Scientist: The target is a DUF1697 domain-containing protein from Flavobacterium: MPVYLALFRGINVSGHNMIKMDALKKLMEAEGHQNVETYIQSGNVVFETEDTNRDRVGKSLETLMYKEYGYDVVIFMMDINDVRKAIDSNPYTGREPEGQGAKKFFVAFLNGVPTTSGIDQINKYNRSDDAFKVVGNVLYLKLAQSAADSKLTNVFLENKLGLKATTRNWNTTLKVLEMLEARAK

The starting minibinder is: NEKEKELENLVEDFMAQTMDVKNPEKAFKLLLKQLRSSSSSSSSSESDLDKIYKIFSKLMKKERKKKKKKR

Predicted starting complex, target first:
């Protein structure tokens, strides 16, 4: 059976799209997805399912969110190879987790590859203290302090690139790879 | 410890996706309310929620100080 990671964009944030993660797990199990495991409230779900068509699975989950909650949730579907590639392509850091305190490194997963024109437009906002780099369909952030202090917010990046994005700190990204690796054994 | 790592990751993921909204403090309080209603366990769960709120509050306090000191 295929193993997928689903990243739910923007749930449990902004005061809307509030979903209890244990309820989401039960809902996905009722749809026939197996061994559903969630990690923290930012919407990171690893699961197994029979359908080998990743895009169809992602679309069915978006439809389910609308049917069950009335939410328009964009879902980013990946397998272990996608996550390995995203982690290993990070230009700013290796597989070491960040220590305590404000996180510097974030990964914005995109629903497409930015155009060279789109990259040129956002490069105007690249700074020595808040920096980013695009590799394929992933935008990597290195922030001087915290996400709270940065103009390089999820919606800002989406608007400039004309794409949908979902941003996670580096340690969350490493954790979901760990969850995927545990199933590959 | 691993639970503290989870709380820090949650705060940072929240901040990365929430700072586009008009009232991130209200949004964070709604998240905390949801976390409390999911847990009927002992004071250790309440201690964890206190830690996450303190992390969030410190980050928001820094951001306010920067805005007050604007150039």
């Amino acid at each position: 059976m295929p193993v997928y990671l689903a990243l739910f964009r923007g749930i449990n944030v902004s005061g809307h799209n509030m979903i209890k993660m244990d309820a989401l797990k039960k809902l996905m199990e009722a749809e026939g997805h197996q061994n559903v495991e969630t990690y923290i409230q930012s919407g990171n779900v690893v699961f197994e399912t029979e359908d080998t068509n990743r895009d169809r699975v992602g679309k069915s989950l978006e439809t389910l969110m609308y049917k069950e909650y009335g939410y328009d949730v964009v879902i980013f579907m990946m397998d272990i190879n996608d996550v390995r590639k995203a982690i290993d392509s990070n230009p700013y850091t290796g597989r070491e987790p960040e220590g305590q305190g404000a996180k510097k490194f974030f990964v914005a997963f995109l629903n497409g590859v930015p155009t060279t024109s789109g990259i040129d437009q956002i490069n105007k906002y690249n700074r020595s203290d808040d920096a980013f780099k695009v590799v394929g369909n992933v935008l990597y952030l290195k922030l001087a302090q915290s996400a709270a202090d940065s103009k390089l917010t999820n919606v800002f990046l989406e608007n400039k690139l004309g794409l949908k994005a979902t941003t996670r700190n580096w340690n969350t990204t490493l954790k979901v790879l760990e969850m995927l690796e545990a199933r590959a054994k | 410890n691993e639970k503290e790592k989870e709380l820090e990751n949650l705060v940072e993921d929240f901040m990365a996706q929430t700072m586009d909204v008009k009232n991130p403090e209200k949004a964070f309080k709604l998240l905390l309310k949801q976390l409390r209603s999911s847990s009927s366990s002992s004071s250790s769960s309440e201690s964890d929620l206190d830690k996450i709120y303190k992390i969030f509050s410190k980050l928001m306090k820094k951001e306010r100080k920067k805005k007050k000191k604007k150039r």

All structures and binding effects here are predictions, not measurements.

Is the binder's Q17Y, D20L variant a weaker or stronger partner for the target?

Colleague: Weaker, the prediction says. Binder Gln17 originally hydrogen-bonds to the backbone of target Gly10, and binder Asp20 to target Thr153 and Val155. The variant cannot be placed reliably, so its contacts are unknown. The starting design remains the running best.

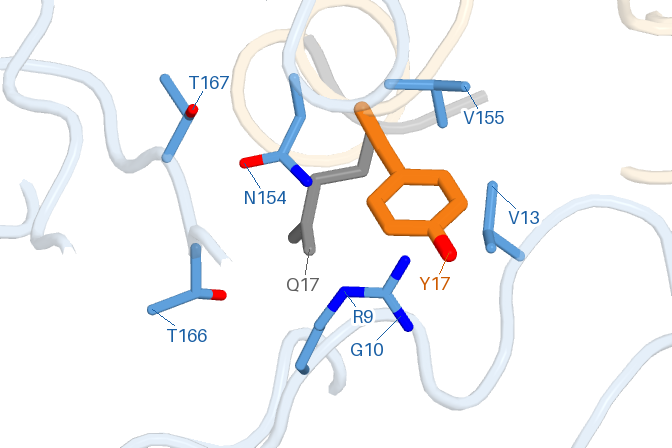
Q17Y is shown near target Gly10, Val13 and Thr167, with the old side chain gray, the new one orange and target residues blue. Only one of the repeated predictions is pictured each time, with dashes for its possible hydrogen bonds; the text counts only contacts that most of the models share.

Scientist: Is N9D with Q17N a gain-of-affinity pair?

Colleague: Yes, predicted affinity improves, and both edits carry forward. In the binder's first helix, Asp9 keeps asparagine's contacts with target Tyr39, Asn169 and Asn171. Binder Asn17 bonds to the target backbone at Thr167 instead of Gly10. The shorter amide may fit better there, though neither edit is tested alone.

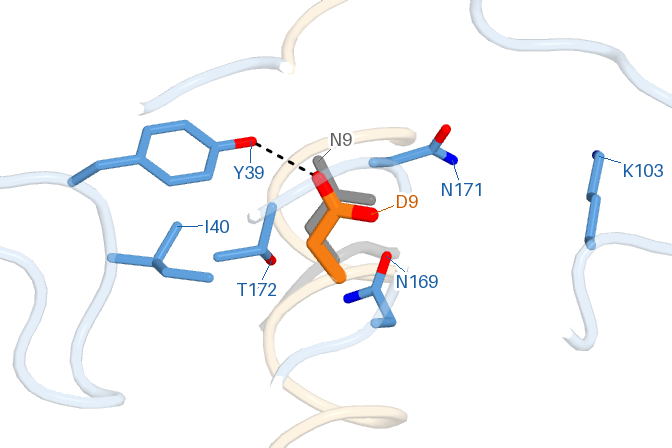
N9D is shown with target Tyr39, Asn169 and Asn171.

Scientist: Is binding gained or reduced with K5Y and S37D?

Colleague: Neither; predicted binding is about the same, so neither is kept. Binder Tyr5 rests against target Gly99 and Gln100, where lysine had no lasting contact. Binder position 37 only grazes target Lys20 either way. Extra contact need not help.

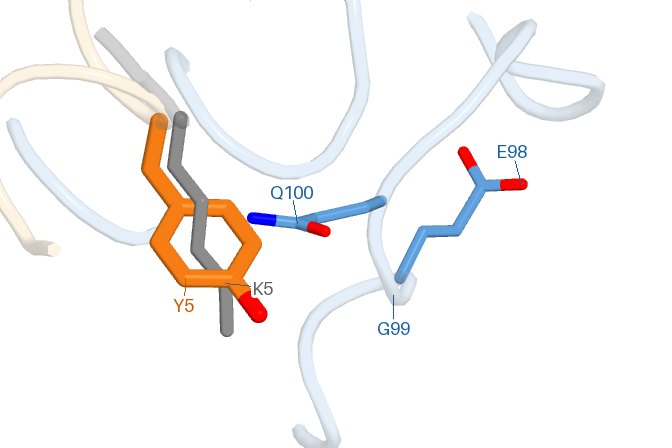
K5Y is shown with target Glu98, Gly99 and Gln100.

Scientist: Do L10F and E12K weaken or strengthen binding?

Colleague: They greatly weaken modelled binding. Binder Phe10 adds target Ser42 to leucine's contacts with Ile40 and Gln41. Binder Lys12 loses glutamate's contacts with target Phe106 and Ala147, bonding to the Ala102 backbone instead. The binder shifts position, perhaps from added bulk, reversed charge or both.

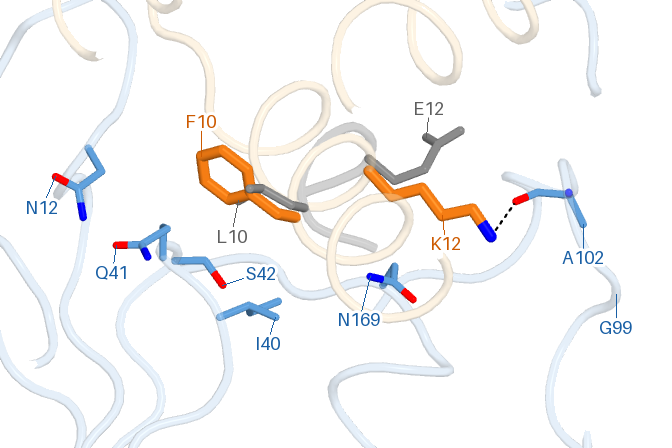
E12K and L10F are shown with target Ile40, Gln41, Ala102 and Asn169.

Scientist: What is the expected affinity change for E6R with L35P?

Colleague: A large decrease is expected. Binder Arg6 lies against target Tyr39 and Ile40, as glutamate did. In the binder's second helix, Pro35 touches target Lys20 instead of Gln41, and binder Leu31 also leaves Gln41. Proline lacks the backbone hydrogen a helix needs, so distortion is plausible.

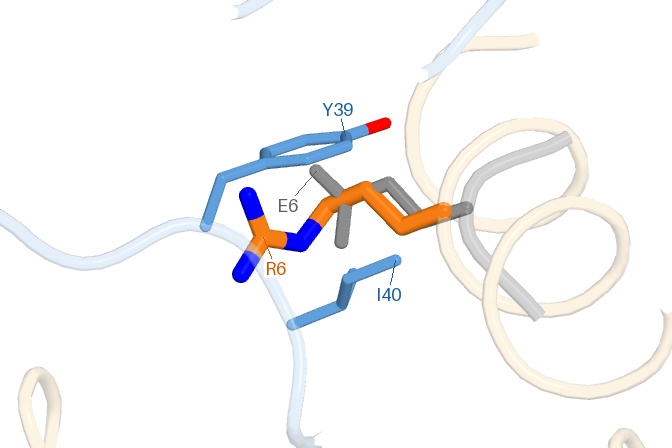
E6R is shown with target Tyr39 and Ile40.

Scientist: Can N17Q with Q34E be regarded as beneficial for engaging the target?

Colleague: No, it is predicted to be detrimental. Binder Gln17 regains its bond to target Gly10 but stops packing against Thr167. Binder Glu34 trades hydrogen bonds to target Asn12 and Ile19 for a salt bridge and backbone bond with Lys20. That charge pair may not repay what is lost.

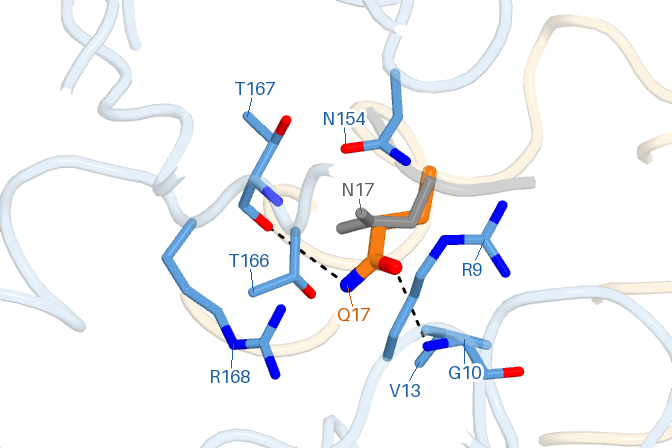
N17Q is shown with target Gly10, Val13 and Thr167.

Scientist: Is the D9T, M19H variant a weaker or stronger partner?

Colleague: Apparently neither, by prediction, so the running best stands. Binder Thr9 loses aspartate's hydrogen bonds to target Tyr39 and Asn169 while adding contact with Thr172. In the binder's loop, His19 touches target Ser14 as methionine did. Gains and losses may cancel.

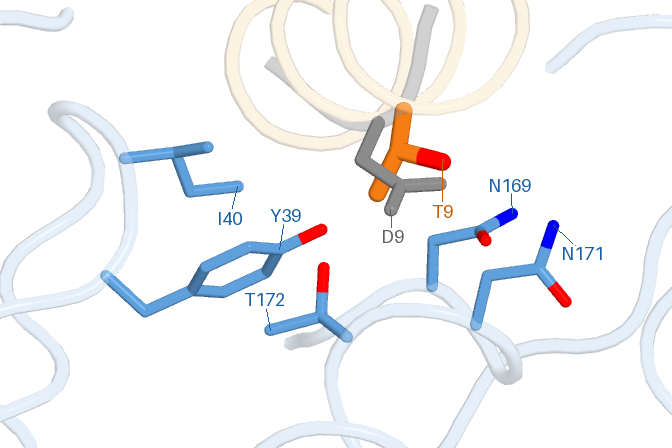
D9T is shown with target Tyr39, Asn169 and Thr172.

Scientist: Is E2N with L10K a gain-of-affinity pair?

Colleague: No, it sharply reduces predicted affinity. Binder Glu2 has no stable contact to lose, whereas Leu10 sits against target Ile40 and Gln41. Partly burying a charge there could be costly, but the variant has no dependable bound structure to confirm that.

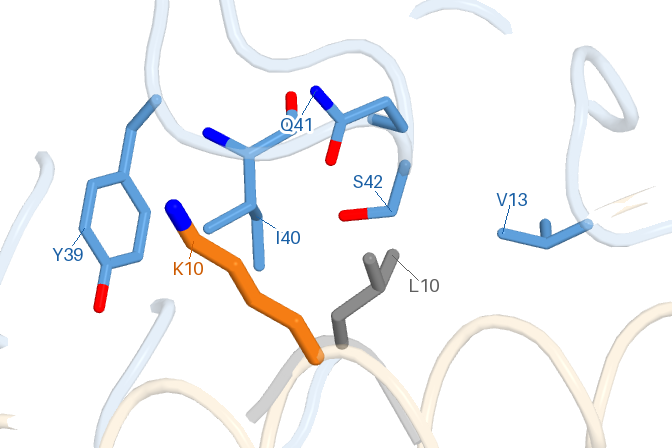
L10K is laid onto the earlier design's pose, beside target Ile40, Gln41 and Ser42.

Scientist: Is binding gained or reduced with L35Y and E63A?

Colleague: Gained, in the prediction, and both join the running best. Binder Tyr35 keeps leucine's contact with target Gln41. In the binder's third helix, Ala63 settles against target Ala148 and Asp149, which glutamate only brushed. Removing a negative charge beside that aspartate may help, though the credit cannot be divided.

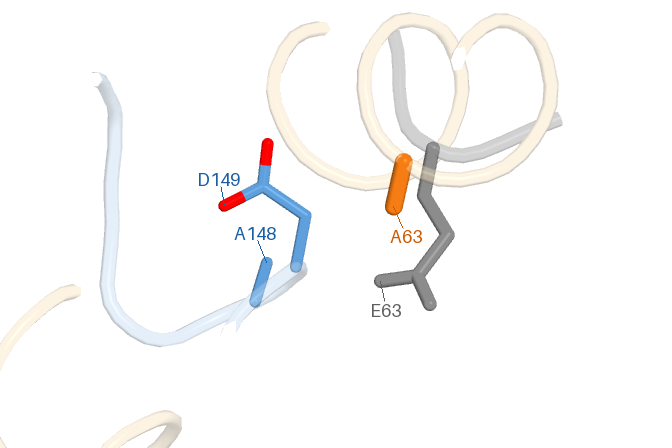
E63A is shown with target Ala148 and Asp149.

Scientist: Do L10Q and S37Y weaken or strengthen binding?

Colleague: They weaken computed binding. Binder Gln10 keeps leucine's contact with target Gln41 and bonds to its backbone. Binder Tyr37 spreads over target Met18, Ile19 and Lys20, where serine hardly reached. Those gains don't explain the decline; shielding a polar group at binder position 10 from water might.

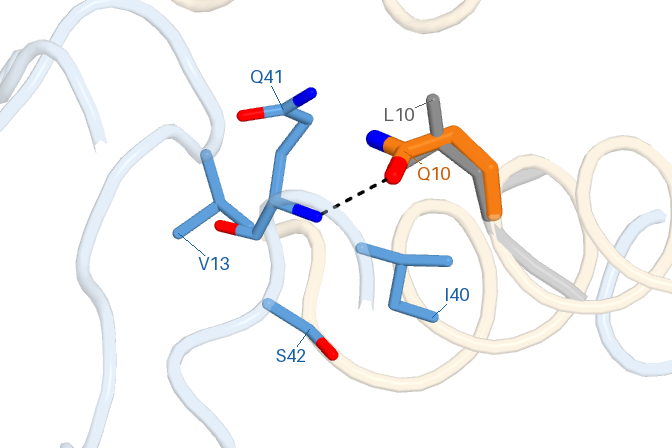
L10Q is shown with target Ile40, Gln41 and Ser42.

Scientist: What is the expected affinity change for L10Q with A16K?

Colleague: A large predicted decrease. Binder Gln10 still touches target Gln41. Binder Lys16 retains alanine's contacts with target Phe106, Thr167 and Asn154 and extends to Ala147 and Leu152. However, binder Asp9 and Asp13 each lose a hydrogen bond to target Asn169, suggesting the longer side chain may unseat the helix.

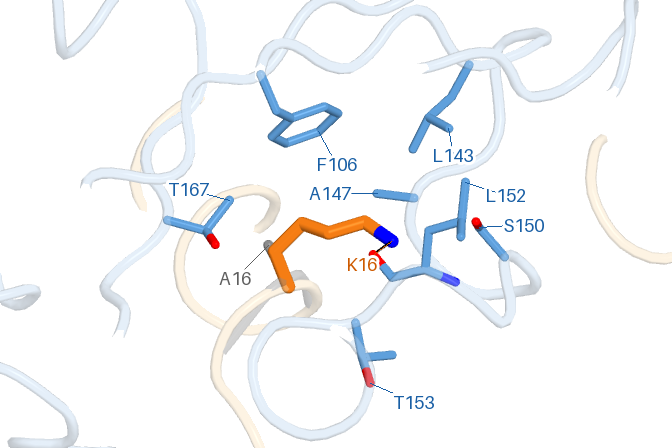
A16K is shown with target Phe106, Ala147, Leu152 and Thr167.

Scientist: Can T18P with K66R be regarded as beneficial?

Colleague: No, it is modelled as detrimental. Binder Arg66 forms salt bridges with target Asp129, Asp130 and Asp149, though near the like-charged Arg127; lysine simply rested on Asp149. Binder Pro18 meets target Thr153, whereas threonine skimmed Val13 and Ser14. Contacts with target Met18, Ile19 and Ala148 are lost, perhaps because proline reshapes the binder's loop.

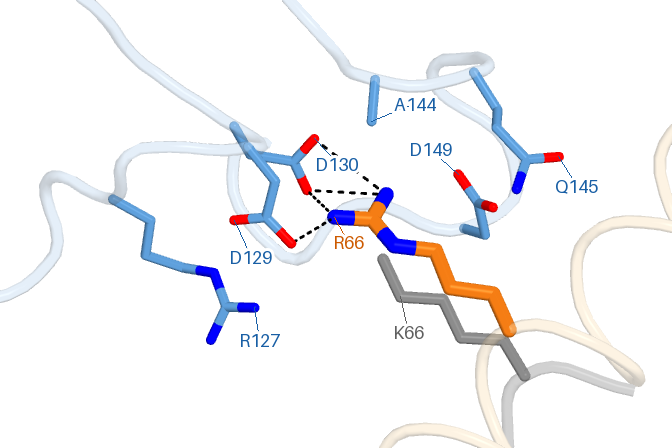
K66R is shown with target Arg127, Asp129, Asp130 and Asp149.

Scientist: Is the D13S, L31V variant a weaker or stronger partner?

Colleague: Far weaker, it appears from the prediction. Binder Asp13 hydrogen-bonds to target Ser42, Asn169 and Thr172, and the shorter serine keeps only Ser42. Binder position 31 touches target Asn12 either way, so the broken network is the likelier cause.

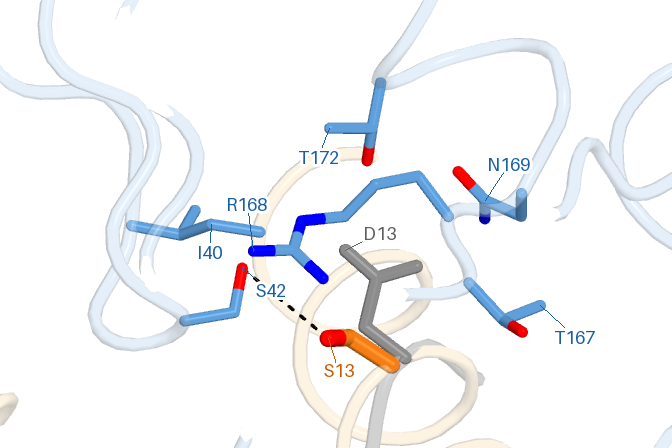
D13S is shown with target Ser42, Asn169 and Thr172.

Scientist: Is E12I with T18N a gain-of-affinity pair?

Colleague: No, computed affinity falls steeply. Binder Ile12 keeps glutamate's packing against target Phe106 and Asn169 and adds Lys103, while binder Asn18 meets target Val13 more fully. Yet binder Asp9 loses its bonds to target Asn169 and Asn171. A branched, nonpolar neighbour may disturb that polar patch.

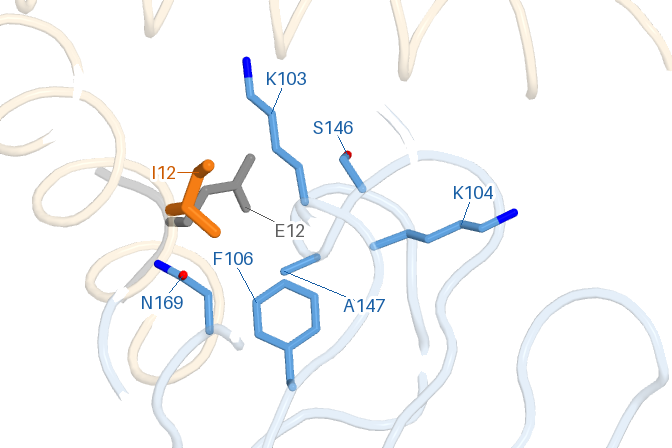
E12I is shown with target Lys103, Phe106 and Asn169.

Scientist: Is binding gained or reduced with D9N and K62E?

Colleague: Neither; predicted binding is essentially unchanged, and the running best stays. Binder Asn9 keeps aspartate's contacts except the hydrogen bond to target Asn171. Binder position 62 scarcely reaches target Gln145 with either charge. A charge at binder position 9 thus seems dispensable.

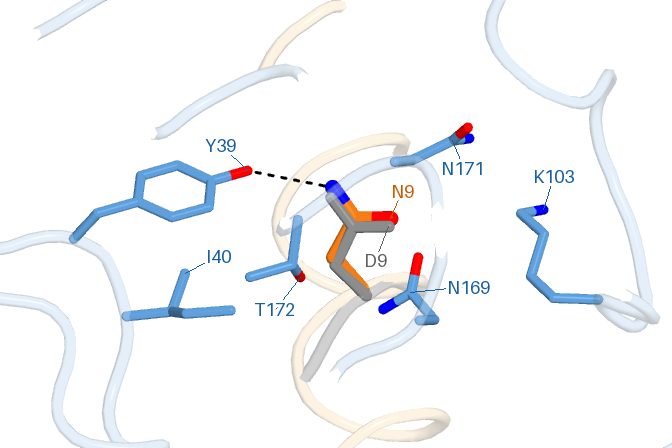
D9N is shown with target Tyr39, Asn169 and Asn171.

Scientist: Do Q34N and K66R weaken or strengthen binding?

Colleague: They strengthen predicted binding, and both are kept. Binder Asn34 gives up packing against target Met18 and Lys20, keeps the Ile19 backbone bond and adds a bond to Asn12. Binder Arg66 again bridges to target Asp129, Asp130 and Asp149. Those bridges also appear in the poorer T18P variant, so the accompanying edit evidently matters.

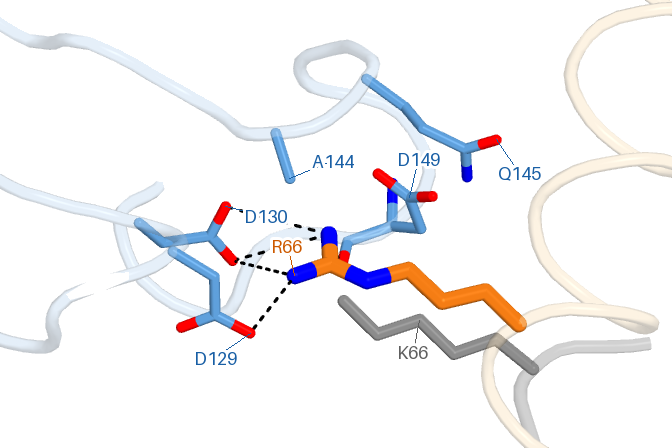
K66R is shown with target Asp129, Asp130 and Asp149.

Scientist: Which design is best overall?

Colleague: The one carrying N9D, Q17N, Q34N, L35Y, E63A and K66R. It is predicted to bind far better than the start, with a confidently modelled interface.

Its sequence is: NEKEKELEDLVEDFMANTMDVKNPEKAFKLLLKNYRSSSSSSSSSESDLDKIYKIFSKLMKKARKRKKKKR

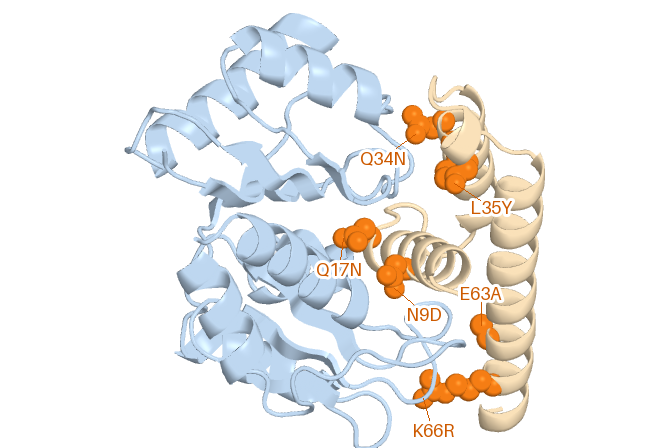
The final complex shows the target in pale blue and the binder in pale orange, with changed side chains as orange spheres.

Scientist: What does this target want from a binder?

Colleague: The predictions favor an interface carried by the binder's first helix, although paired edits make each preference an inference. On that helix they favor Asp13 for hydrogen bonds to target Ser42, Asn169 and Thr172, and a moderately sized, nonpolar Leu10 against target Ile40 and Gln41. Binder Glu12 and a small Ala16 suit the surface around target Phe106, and binder Asn17 suits the backbone of target Thr167. Binder position 9 tolerates aspartate, asparagine or threonine.

On the other helices, they favor a short amide at binder position 34 for target Asn12 and Ile19, and Tyr35 together with a small, neutral Ala63. Binder Arg66 can reach the target's aspartate cluster, but does not guarantee a gain.

They disfavor variants with proline at binder positions 18 or 35, aromatic, polar or charged replacements for Leu10, lysine or isoleucine at 12, lysine at 16, or serine at 13. New contacts appear to count for little when the first helix loses its hydrogen bonds around target Asn169.